# Designing an antibody against a RusA family endodeoxyribonuclease

The target, a RusA family crossover junction endodeoxyribonuclease from Bacteroidota: MLTETIYGVIPSKSNSYTVGRVNGHPCIVKSNEMKRYERSFIKQCTIYKNRNISTPFRLIVDVYYPDSTHDLDNSLKGLLDNLQYCGAISNDNLCVEIVARRHYDRYEPRVQFCIEELNEQKQLFY

The starting antibody Fv: VH: QVQLVESGPGLVQPSQSLSITCTVSGFSLDYHSVHWVRQSPGKGLEWLGVITYEGKTSYNAAFISRLSITKDNSKSQVFFKMNSLQPNDTAVYYCDRLGYEPTGEAYWGQGTLVTVSA VL: DVLMTQSPLSLPVSLGDQASISCRSSQTVLDPAGVYRLEWYLQKPGQSPKLLIYKASNRGYGVPDRFSGSGSGTDFTLKISRVEAEDLGVYYCFQNLHEPPTFGGGTKLEIK

Here is the predicted structure of the unmutated complex.
């Protein structure tokens, strides 16, 4: 399995969305922080970009935070959203398992991940 | 390939300022921090400071009054300035990138010798 | 600052010997994720330091398996199971949890 590394701090769930306007109406939109992270993510992602994985898959991820104030679960949805955005996966609902570890790196925050397709013996029942 | 290269003056007179430029290649200063370390006969290896990927600085307290680190991401350059040099500041000065995953390598420049003479 | 104390300062060996170098930190270097932020470097004459060990026990890229790191708490050891001529130089331990990051004073591995 090939490992992808994406440098930067993935925004928390609470910092990923804000109130904005679409056609003059208030609505929930991506924050500027999340937009910047997404642009950076798509530039850095090369191994899995546009793979369009459409089978059930397992996500193995190591998240390196710059301080101890971050929660691991806040990063997982953001990661799956960016994988879908960059065309690595067709839909995050195909993710059947996540193995995630929290790490610490003051100077080089990042996410390291690989995607394992489960297309052989483990069929989803549905 | 990741590379850091220091360019400095070689010889500095006492009480003058030292300026060293670190030119990096193979990685982006938008995502990586660059550290400065020196090596001298009297004090061995000493960490001097860092400029983070965000552009924030942190300095060793022993040097904070006379040290300034800046960068220009578009030029892939980090600038080190230290004021009021004395003979015991004679050392080899390194810029480095501490970050050994996924490669298992730390990346150091070759270093530049700075001599402060009377 | 965290003081990193190495012993011995000089370690004369014959080629093929086992070598053992000690490093003690004045504070724990265990990070919030349970990882020891302890590295070992080798500096050969005229060269920059090269990473040997990170996270107390992981070998760096291309580092031969005769190098091993161990330890916990504040006490750490680098072992070389069979010294070769290319292993000669000065070994430094380094902690990178507490700012400022700090180096040990070095251990010179040299021929008897």
């Amino acid at each position: 399995m090939l490992t992808e590394t994406i440098y930067g701090v993935i925004p928390s769930k609470s910092n990923s969305y804000t109130v904005g306007r679409v056609n003059g109406h208030p609505c929930i939109v991506k924050s500027n922080e999340m937009k910047r992270y997404e642009r950076s993510f798509i530039k850095q992602c090369t191994i899995y970009k546009n793979r369009n994985i459409s089978t059930p898959f397992r996500l193995i991820v190591d998240v390196y935070y710059p301080d101890s104030t971050h929660d691991l679960d806040n990063s997982l949805k953001g990661l799956l959203d960016n994988l879908q955005y960059c065309g690595a996966i067709s839909n995050d609902n195909l993710c059947v398992e996540i193995v995630a570890r929290r790490h610490y790196d003051r100077y080089e925050p990042r996410v390291q991940f690989c995607i394992e397709e489960l297309n052989e013996q483990k069929q989803l029942f549905y | 390939q990741v590379q850091l290269v220091e360019s400095g003056p070689g010889l500095v007179q006492p009480s003058q300022s030292l300026s060293i430029t670190c030119t990096v290649s193979g990685f982006s200063l938008d995502y990586h921090s660059v550290h400065w370390v020196r090596q001298s006969p009297g004090k061995g290896l000493e960490w001097l400071g860092v400029i983070t990927y965000e552009g924030k600085t942190s300095y060793n307290a022993a040097f904070i009054s006379r040290l300034s680190i800046t960068k220009d991401n578009s030029k892939s350059q980090v600038f080190f300035k230290m004021n009021s040099l004395q003979p015991n500041d004679t050392a080899v000065y390194y810029c480095d990138r501490l970050g050994y995953e996924p490669t298992g390598e730390a990346y150091w420049g070759q270093g530049t010798l700075v001599t402060v003479s009377a | 600052d965290v003081l990193m104390t190495q012993s011995p300062l000089s370690l004369p060996v014959s080629l093929g010997d086992q070598a053992s170098i000690s490093c003690r930190s004045s504070q724990t270097v265990l990070d919030p994720a349970g990882v020891y932020r302890l590295e070992w470097y080798l500096q050969k004459p005229g060269q920059s330091p090269k990473l040997l060990i990170y996270k107390a026990s992981n070998r760096g890229y291309g580092v031969p398996d005769r190098f091993s790191g161990s330890g916990s708490g504040t006490d750490f050891t680098l072992k070389i199971s069979r010294v070769e001529a290319e292993d000669l130089g000065v070994y430094y331990c380094f902690q990178n949890l507490h700012e400022p990051p700090t180096f040990g004073g070095g251990t010179k591995l040299e021929i008897k």

The site centres on a target loop running from Asp105 to Pro109, flanked by strand residues Tyr104 and Arg110, with Tyr7, Gln44 and Tyr64 also involved. Antibody residues are labelled heavy or light and numbered sequentially along each chain; residues without a chain label belong to the target. All structures and outcomes here are model predictions, unverified by experiment.

Each trial modifies the best design so far and is judged against it, beginning with the starting antibody.

## Trial 1

Q: What does heavy Tyr53Met + light Asp31Ile + light Leu97Glu do?

A: Predicted binding is weaker. In CDR-H2, heavy Met53 lies against target Tyr7 and Gly8, abandoning Pro109. Both light positions keep their contacts, so losing the favourable pairing of an aromatic ring with proline is a plausible cause.

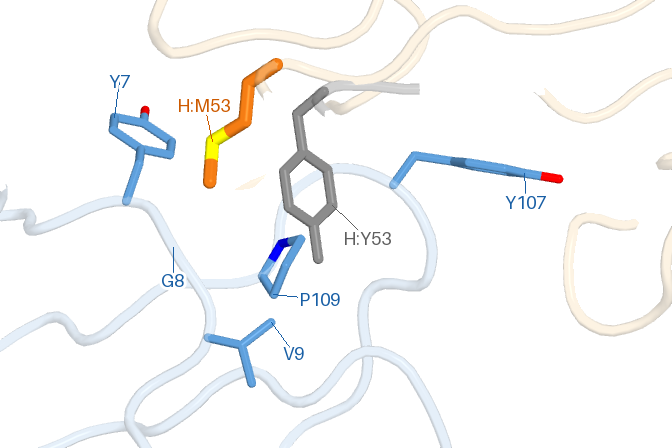
Heavy Tyr53Met near target Tyr7, Gly8 and Pro109, with the old side chain gray, the new one orange and target residues blue. Only one of the repeated predictions is pictured each time, with dashes for its possible hydrogen bonds; the text goes by what most predictions agree on, which may be fewer bonds.

## Trial 2

Q: How does heavy Tyr53Pro + heavy Leu98Gly + light Leu97Phe fare?

A: It comes out behind in the prediction. Light Phe97 adds packing against target Tyr104, but heavy Pro53 leaves Pro109 and heavy Gly98 only grazes Glu108. CDR-H1 also loses hydrogen bonds from heavy His32 to Glu108 and heavy Ser33 to Tyr107, perhaps outweighing the serine's new bond to Glu108.

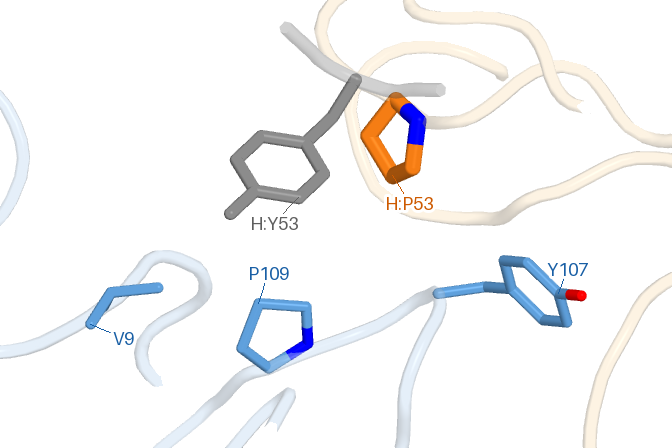
Heavy Tyr53Pro beside target Val9, Tyr107 and Pro109.

## Trial 3

Q: What follows from heavy Thr52Asn + light Ala33Gly + light Arg37Leu?

A: The set is predicted to be tolerated, without displacing the starting design. Heavy 52 makes no lasting contact either way, and light 33 remains marginal. Light Leu37 cannot supply arginine's hydrogen bond to the target Tyr104 backbone, suggesting that bond is dispensable or offset by a new one between heavy Glu101 and Tyr7.

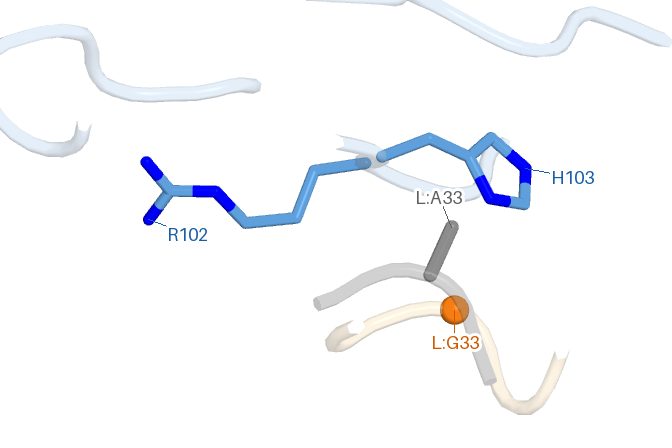
Light Ala33Gly near target Arg102 and His103.

## Trial 4

Q: What is the effect of heavy Val50Trp + heavy Tyr53Asp + heavy Gly99Ser?

A: The variant is much less likely to bind, by the model. No reliable complex emerges, so only the old contacts offer clues. Tryptophan may crowd target Tyr107 where the small heavy Val50 fitted, while aspartate offers little nonpolar surface for Pro109.

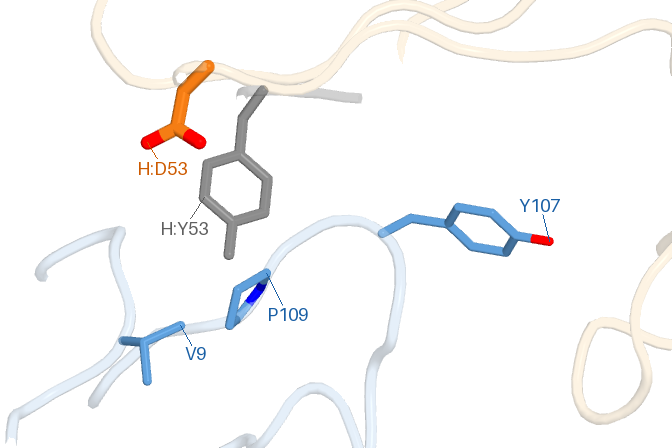
Heavy Tyr53Asp with target Val9, Tyr107 and Pro109.

## Trial 5

Q: How does heavy Tyr31Phe + heavy Tyr100Ser + light Ala33Phe compare?

A: It comes out ahead in the prediction and becomes the best design so far. In CDR-L1, light Ala33 merely brushed the target, whereas phenylalanine's broad ring rests against Tyr65, Arg102, His103 and Tyr104. Heavy Phe31 keeps Tyr7 and Gln44, and heavy 100 still lacks a stable contact. The added packing is the likeliest explanation, though it is not tested alone.

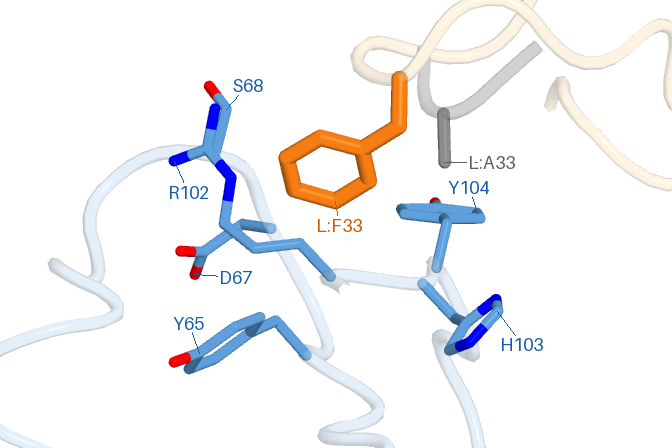
Light Ala33Phe among target Tyr65, Arg102, His103 and Tyr104.

## Trial 6

Q: What happens with heavy Tyr53Ile + heavy Glu101Arg + heavy Pro102Ile?

A: These replacements are predicted to impair binding. Heavy Ile53 loses target Pro109. In CDR-H3, heavy Arg101 gives up both Tyr64 packing and a backbone hydrogen bond to Arg110, possibly because the two positive charges repel. Heavy Ile102 reaches Tyr64 but apparently cannot compensate.

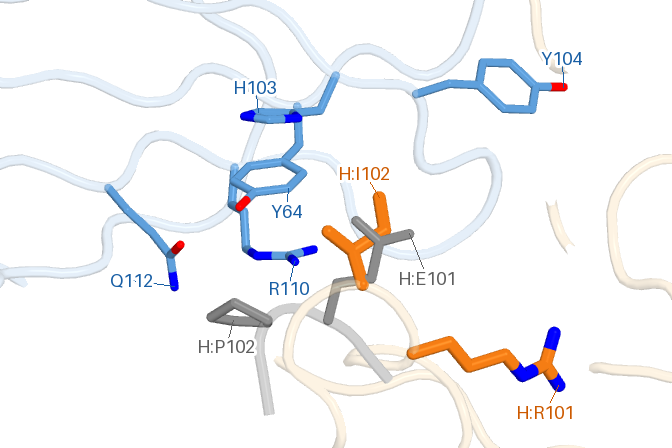
Heavy Glu101Arg + heavy Pro102Ile near target Tyr64, Arg110 and Gln112.

## Trial 7

Q: Where does heavy Ser33Trp + light Phe33Tyr + light Arg37Val lead?

A: Predicted binding is far weaker, and the model cannot place the antibody with confidence. Heavy Ser33 sits close enough to hydrogen-bond with the target Tyr107 backbone, so tryptophan probably overfills its space. The light replacements may contribute, although arginine at light 37 was expendable in trial 3.

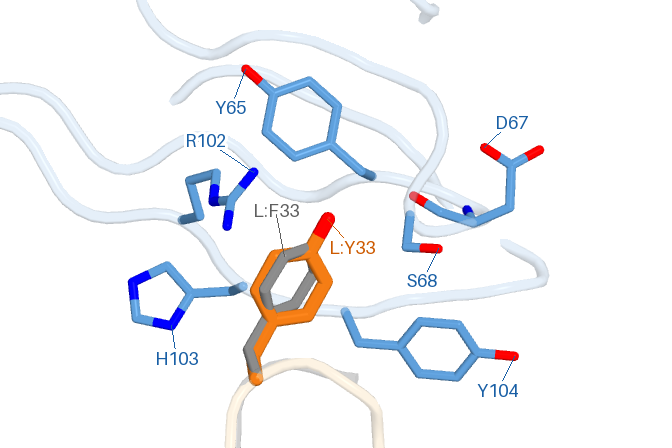
Light Phe33Tyr with target Tyr65, Arg102, His103 and Tyr104.

## Trial 8

Q: What comes of heavy Tyr53His + heavy Pro102Tyr + light Pro32His?

A: The combination is predicted to be very damaging. Heavy His53 retains target Pro109 and heavy Tyr102 packs against Tyr64 and His103, but light His32 loses Tyr104. Heavy Glu101 drops its bond to Arg110 and approaches the similarly charged Asp105. Removing two prolines may let both loops shift unfavourably.

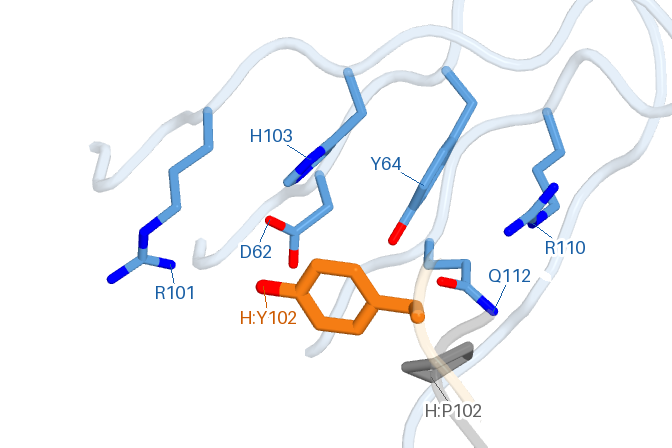
Heavy Pro102Tyr near target Tyr64, His103 and Arg110.

## Trial 9

Q: What does heavy Thr52Tyr + heavy Glu101Asp + light Pro101Leu do?

A: It is predicted to improve binding, and all three replacements are carried forward. Heavy Tyr52 reaches further than threonine, packing against target Arg106 and Tyr107 and hydrogen-bonding to Arg106. Light Leu101 adds nonpolar contact with Tyr107 from CDR-L3. Heavy Asp101 keeps Tyr64 and Arg110 and gains a backbone hydrogen bond to Gln112, while heavy Arg97 regains a salt bridge with Glu108. Enclosing Tyr107 more fully probably helps, but the contributions cannot be separated.

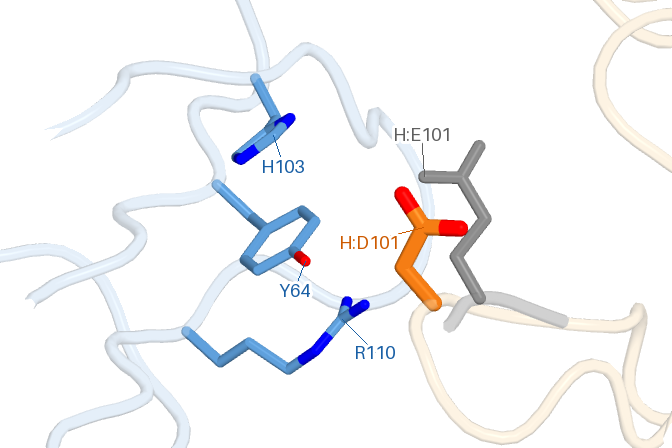
Heavy Glu101Asp beside target Tyr64, His103 and Arg110.

## Trial 10

Q: How does heavy Glu54Asp + heavy Thr57Pro + light Asn96Thr fare?

A: Predicted binding is about the same, and the trial 9 design stays. Neither heavy position holds the target before or after, and light 96 only skims Tyr107. Their peripheral placement probably explains the tolerance.

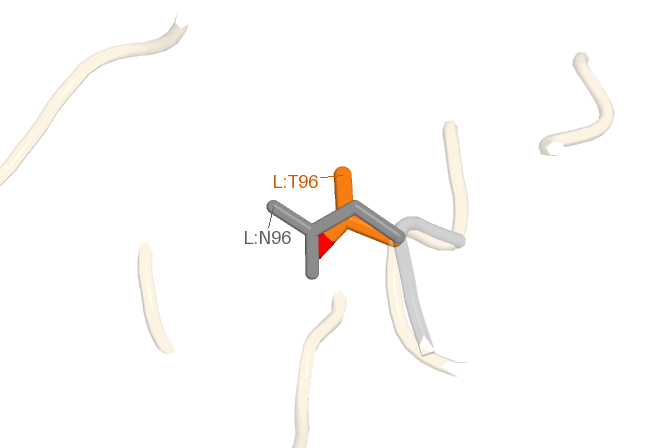
Light Asn96Thr, with no target residue near enough to draw.

## Trial 11

Q: What is the effect of heavy His35Tyr + heavy Tyr53Asp + light Leu101Phe?

A: The variant falls far behind in the prediction, with no dependable binding arrangement. Heavy His35 and light Leu101 both line the space around target Tyr107, so enlarging them together may squeeze it out. Heavy Tyr53Asp, shared with trial 4, is another suspect.

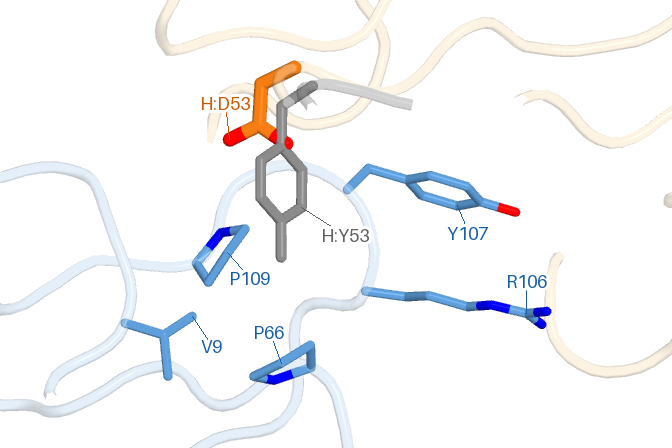
Heavy Tyr53Asp with target Arg106, Tyr107 and Pro109.

## Trial 12

Q: How does heavy Arg97Asn + heavy Ser100Pro + light Pro32Arg compare?

A: It is less likely to bind, by the model. Neutral heavy Asn97 offers target Glu108 a hydrogen bond in place of a salt bridge, and heavy Pro100 removes the bond serine now makes to that carboxylate. Light Arg32 trades Tyr104 for Ser68. A looser hold on Glu108 and Tyr104 could explain the decline.

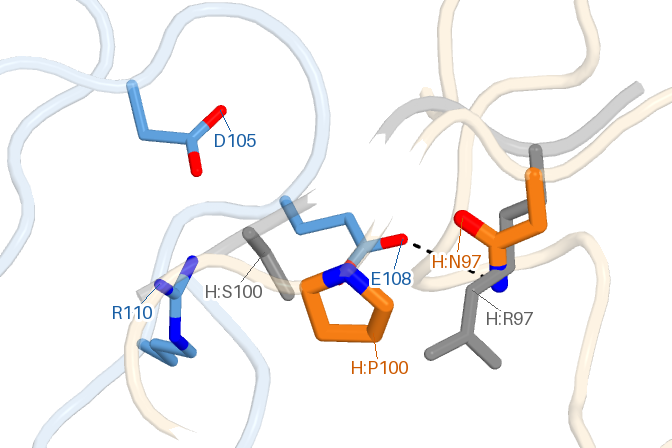
Heavy Ser100Pro + heavy Arg97Asn near target Asp105, Glu108 and Arg110.

## Trial 13

Q: What follows from heavy Phe31Trp + heavy Val50Gly + heavy Tyr53His?

A: Predicted binding is much weaker. Heavy Trp31 preserves the contacts with target Tyr7 and Gln44, so suspicion falls elsewhere. Heavy Gly50 has no side chain to support Tyr107, heavy His53 scarcely reaches Pro109, and the backbone-to-backbone hydrogen bond between heavy Ser33 and Tyr107 disappears.

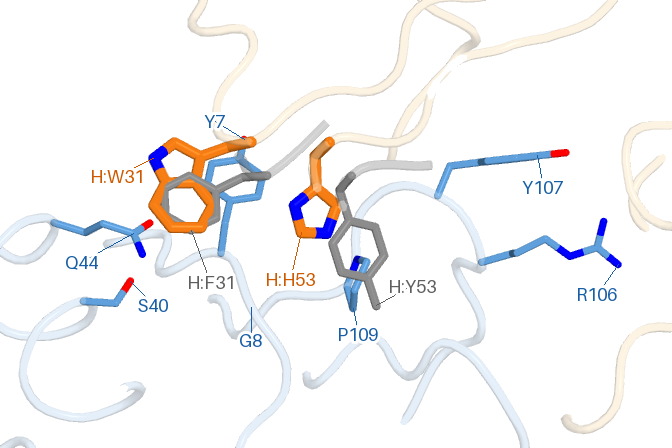
Heavy Phe31Trp + heavy Tyr53His with target Tyr7, Gln44, Tyr107 and Pro109.

## Trial 14

Q: What happens with heavy Ser100Ile + light Asp31Gln + light Phe33Val?

A: The prediction is essentially level, so the replacements are not kept. Heavy Ile100 loses the hydrogen bond to target Glu108, light Val33 retains only His103, and heavy Asp101 loses its Tyr64 packing and backbone bond to Arg110. New links may compensate: light Gln31 hydrogen-bonds to the Tyr104 backbone, and heavy Glu54 forms a salt bridge with Arg106. Light Phe33 therefore appears replaceable in this setting.

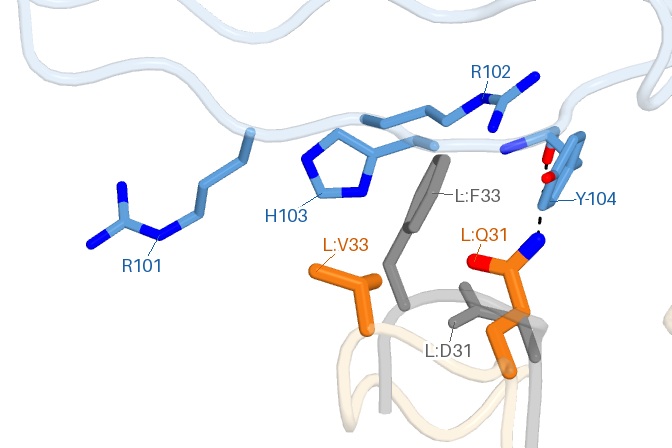
Light Phe33Val + light Asp31Gln near target Arg102, His103 and Tyr104.

## Trial 15

Q: What comes of heavy His35Ser + heavy Leu98Tyr + heavy Ser100Ala?

A: The set is predicted to be damaging. Heavy Ser35 is too short to reach target Tyr107, although heavy Tyr98 maintains leucine's contact with it. Heavy Ala100 loses the bond to Glu108, but that loss was tolerated in trial 14, making the missing histidine the stronger suspect.

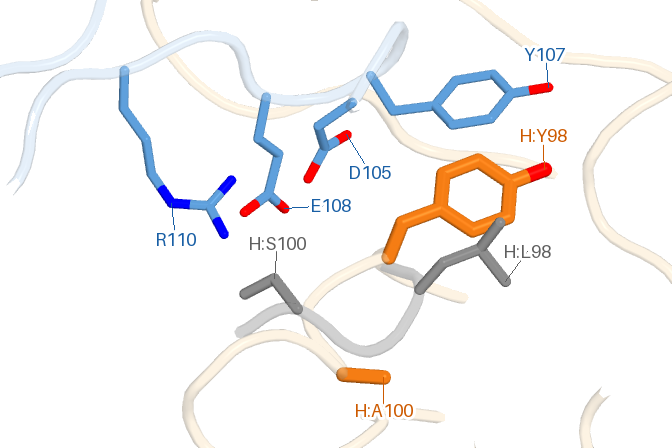
Heavy Leu98Tyr + heavy Ser100Ala beside target Tyr107 and Glu108.

## Trial 16

Q: Where does heavy His35Arg + heavy Tyr52Val + heavy Arg97Tyr lead?

A: It is predicted to impair binding severely. Heavy Arg35 loses target Tyr107, heavy Val52 keeps Tyr107 but loses Arg106, and uncharged heavy Tyr97 cannot form the Glu108 salt bridge. Heavy Ser33 and light Leu101 also lose packing on Tyr107, suggesting that the whole pocket loosens.

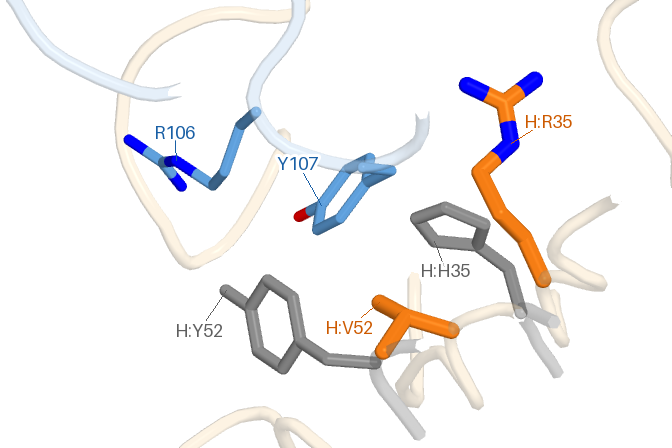
Heavy Tyr52Val + heavy His35Arg near target Arg106 and Tyr107.

## Trial 17

Q: How does heavy Ser33Ala + heavy Arg97Gly + heavy Ser100Pro fare?

A: It comes out far behind in the prediction. Heavy Ala33 lacks serine's hydroxyl and loses both hydrogen bonds to target Tyr107, while heavy Gly97 and heavy Pro100 let go of Glu108. A new bond from the heavy Gly99 backbone to Glu108 and a salt bridge from heavy Asp101 to Arg110 apparently cannot replace those anchors.

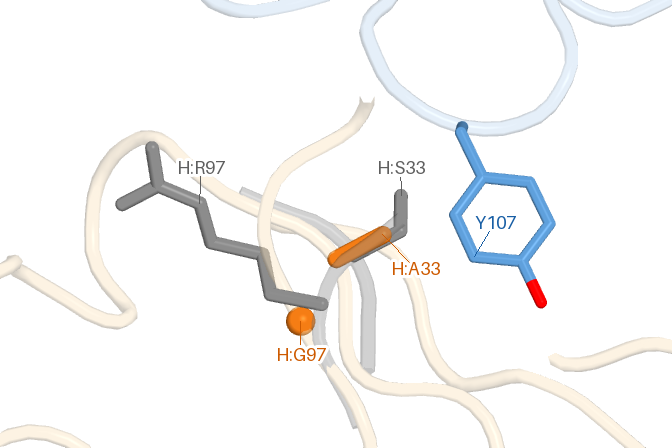
Heavy Ser33Ala + heavy Arg97Gly beside target Tyr107.

## What the target wants

The best design overall comes from trial 9: VH: QVQLVESGPGLVQPSQSLSITCTVSGFSLDFHSVHWVRQSPGKGLEWLGVIYYEGKTSYNAAFISRLSITKDNSKSQVFFKMNSLQPNDTAVYYCDRLGSDPTGEAYWGQGTLVTVSA VL: DVLMTQSPLSLPVSLGDQASISCRSSQTVLDPFGVYRLEWYLQKPGQSPKLLIYKASNRGYGVPDRFSGSGSGTDFTLKISRVEAEDLGVYYCFQNLHEPLTFGGGTKLEIK

It carries heavy Tyr31Phe + heavy Thr52Tyr + heavy Tyr100Ser + heavy Glu101Asp + light Ala33Phe + light Pro101Leu. Its predicted binding is far stronger than that of the starting antibody, with moderate confidence in the modelled interface.

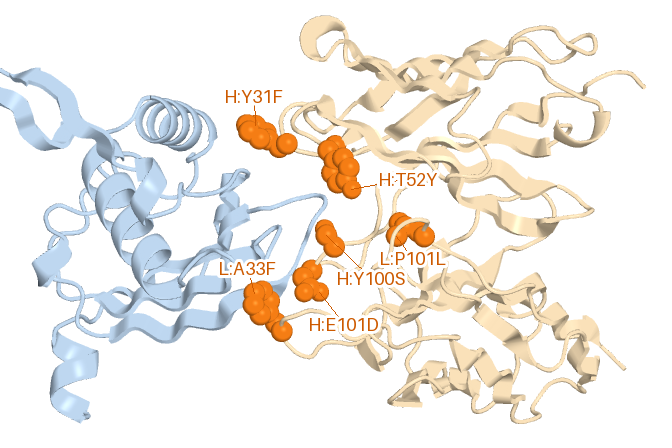
The final complex, with the target pale blue, the antibody pale orange and the changed side chains as orange spheres.

Because replacements always came in groups, preferences at single positions are inferences. The predictions favour a snug pocket for target Tyr107: a small hydrogen-bonding serine at heavy 33, histidine at heavy 35, and moderately sized nonpolar side chains at heavy 50, heavy 98 and light 101. Tyrosine at heavy 52 extends the grip to Arg106, and a positive arginine at heavy 97 pairs with Glu108.

Around this core, they favour tyrosine at heavy 53 against Pro109, an aromatic ring at heavy 31 against Tyr7 and Gln44, an acidic residue at heavy 101 near Arg110, and proline at light 32 against Tyr104. Phenylalanine at light 33 adds useful-looking packing, though that position, light 31, light 37 and heavy 100 allow some variation.

The predictions argue against overfilling or hollowing out the Tyr107 pocket, removing the positive charge that faces Glu108, or placing one beside Arg110. Replacing heavy Tyr53 is also best avoided, since every variant that does so comes out behind in the model.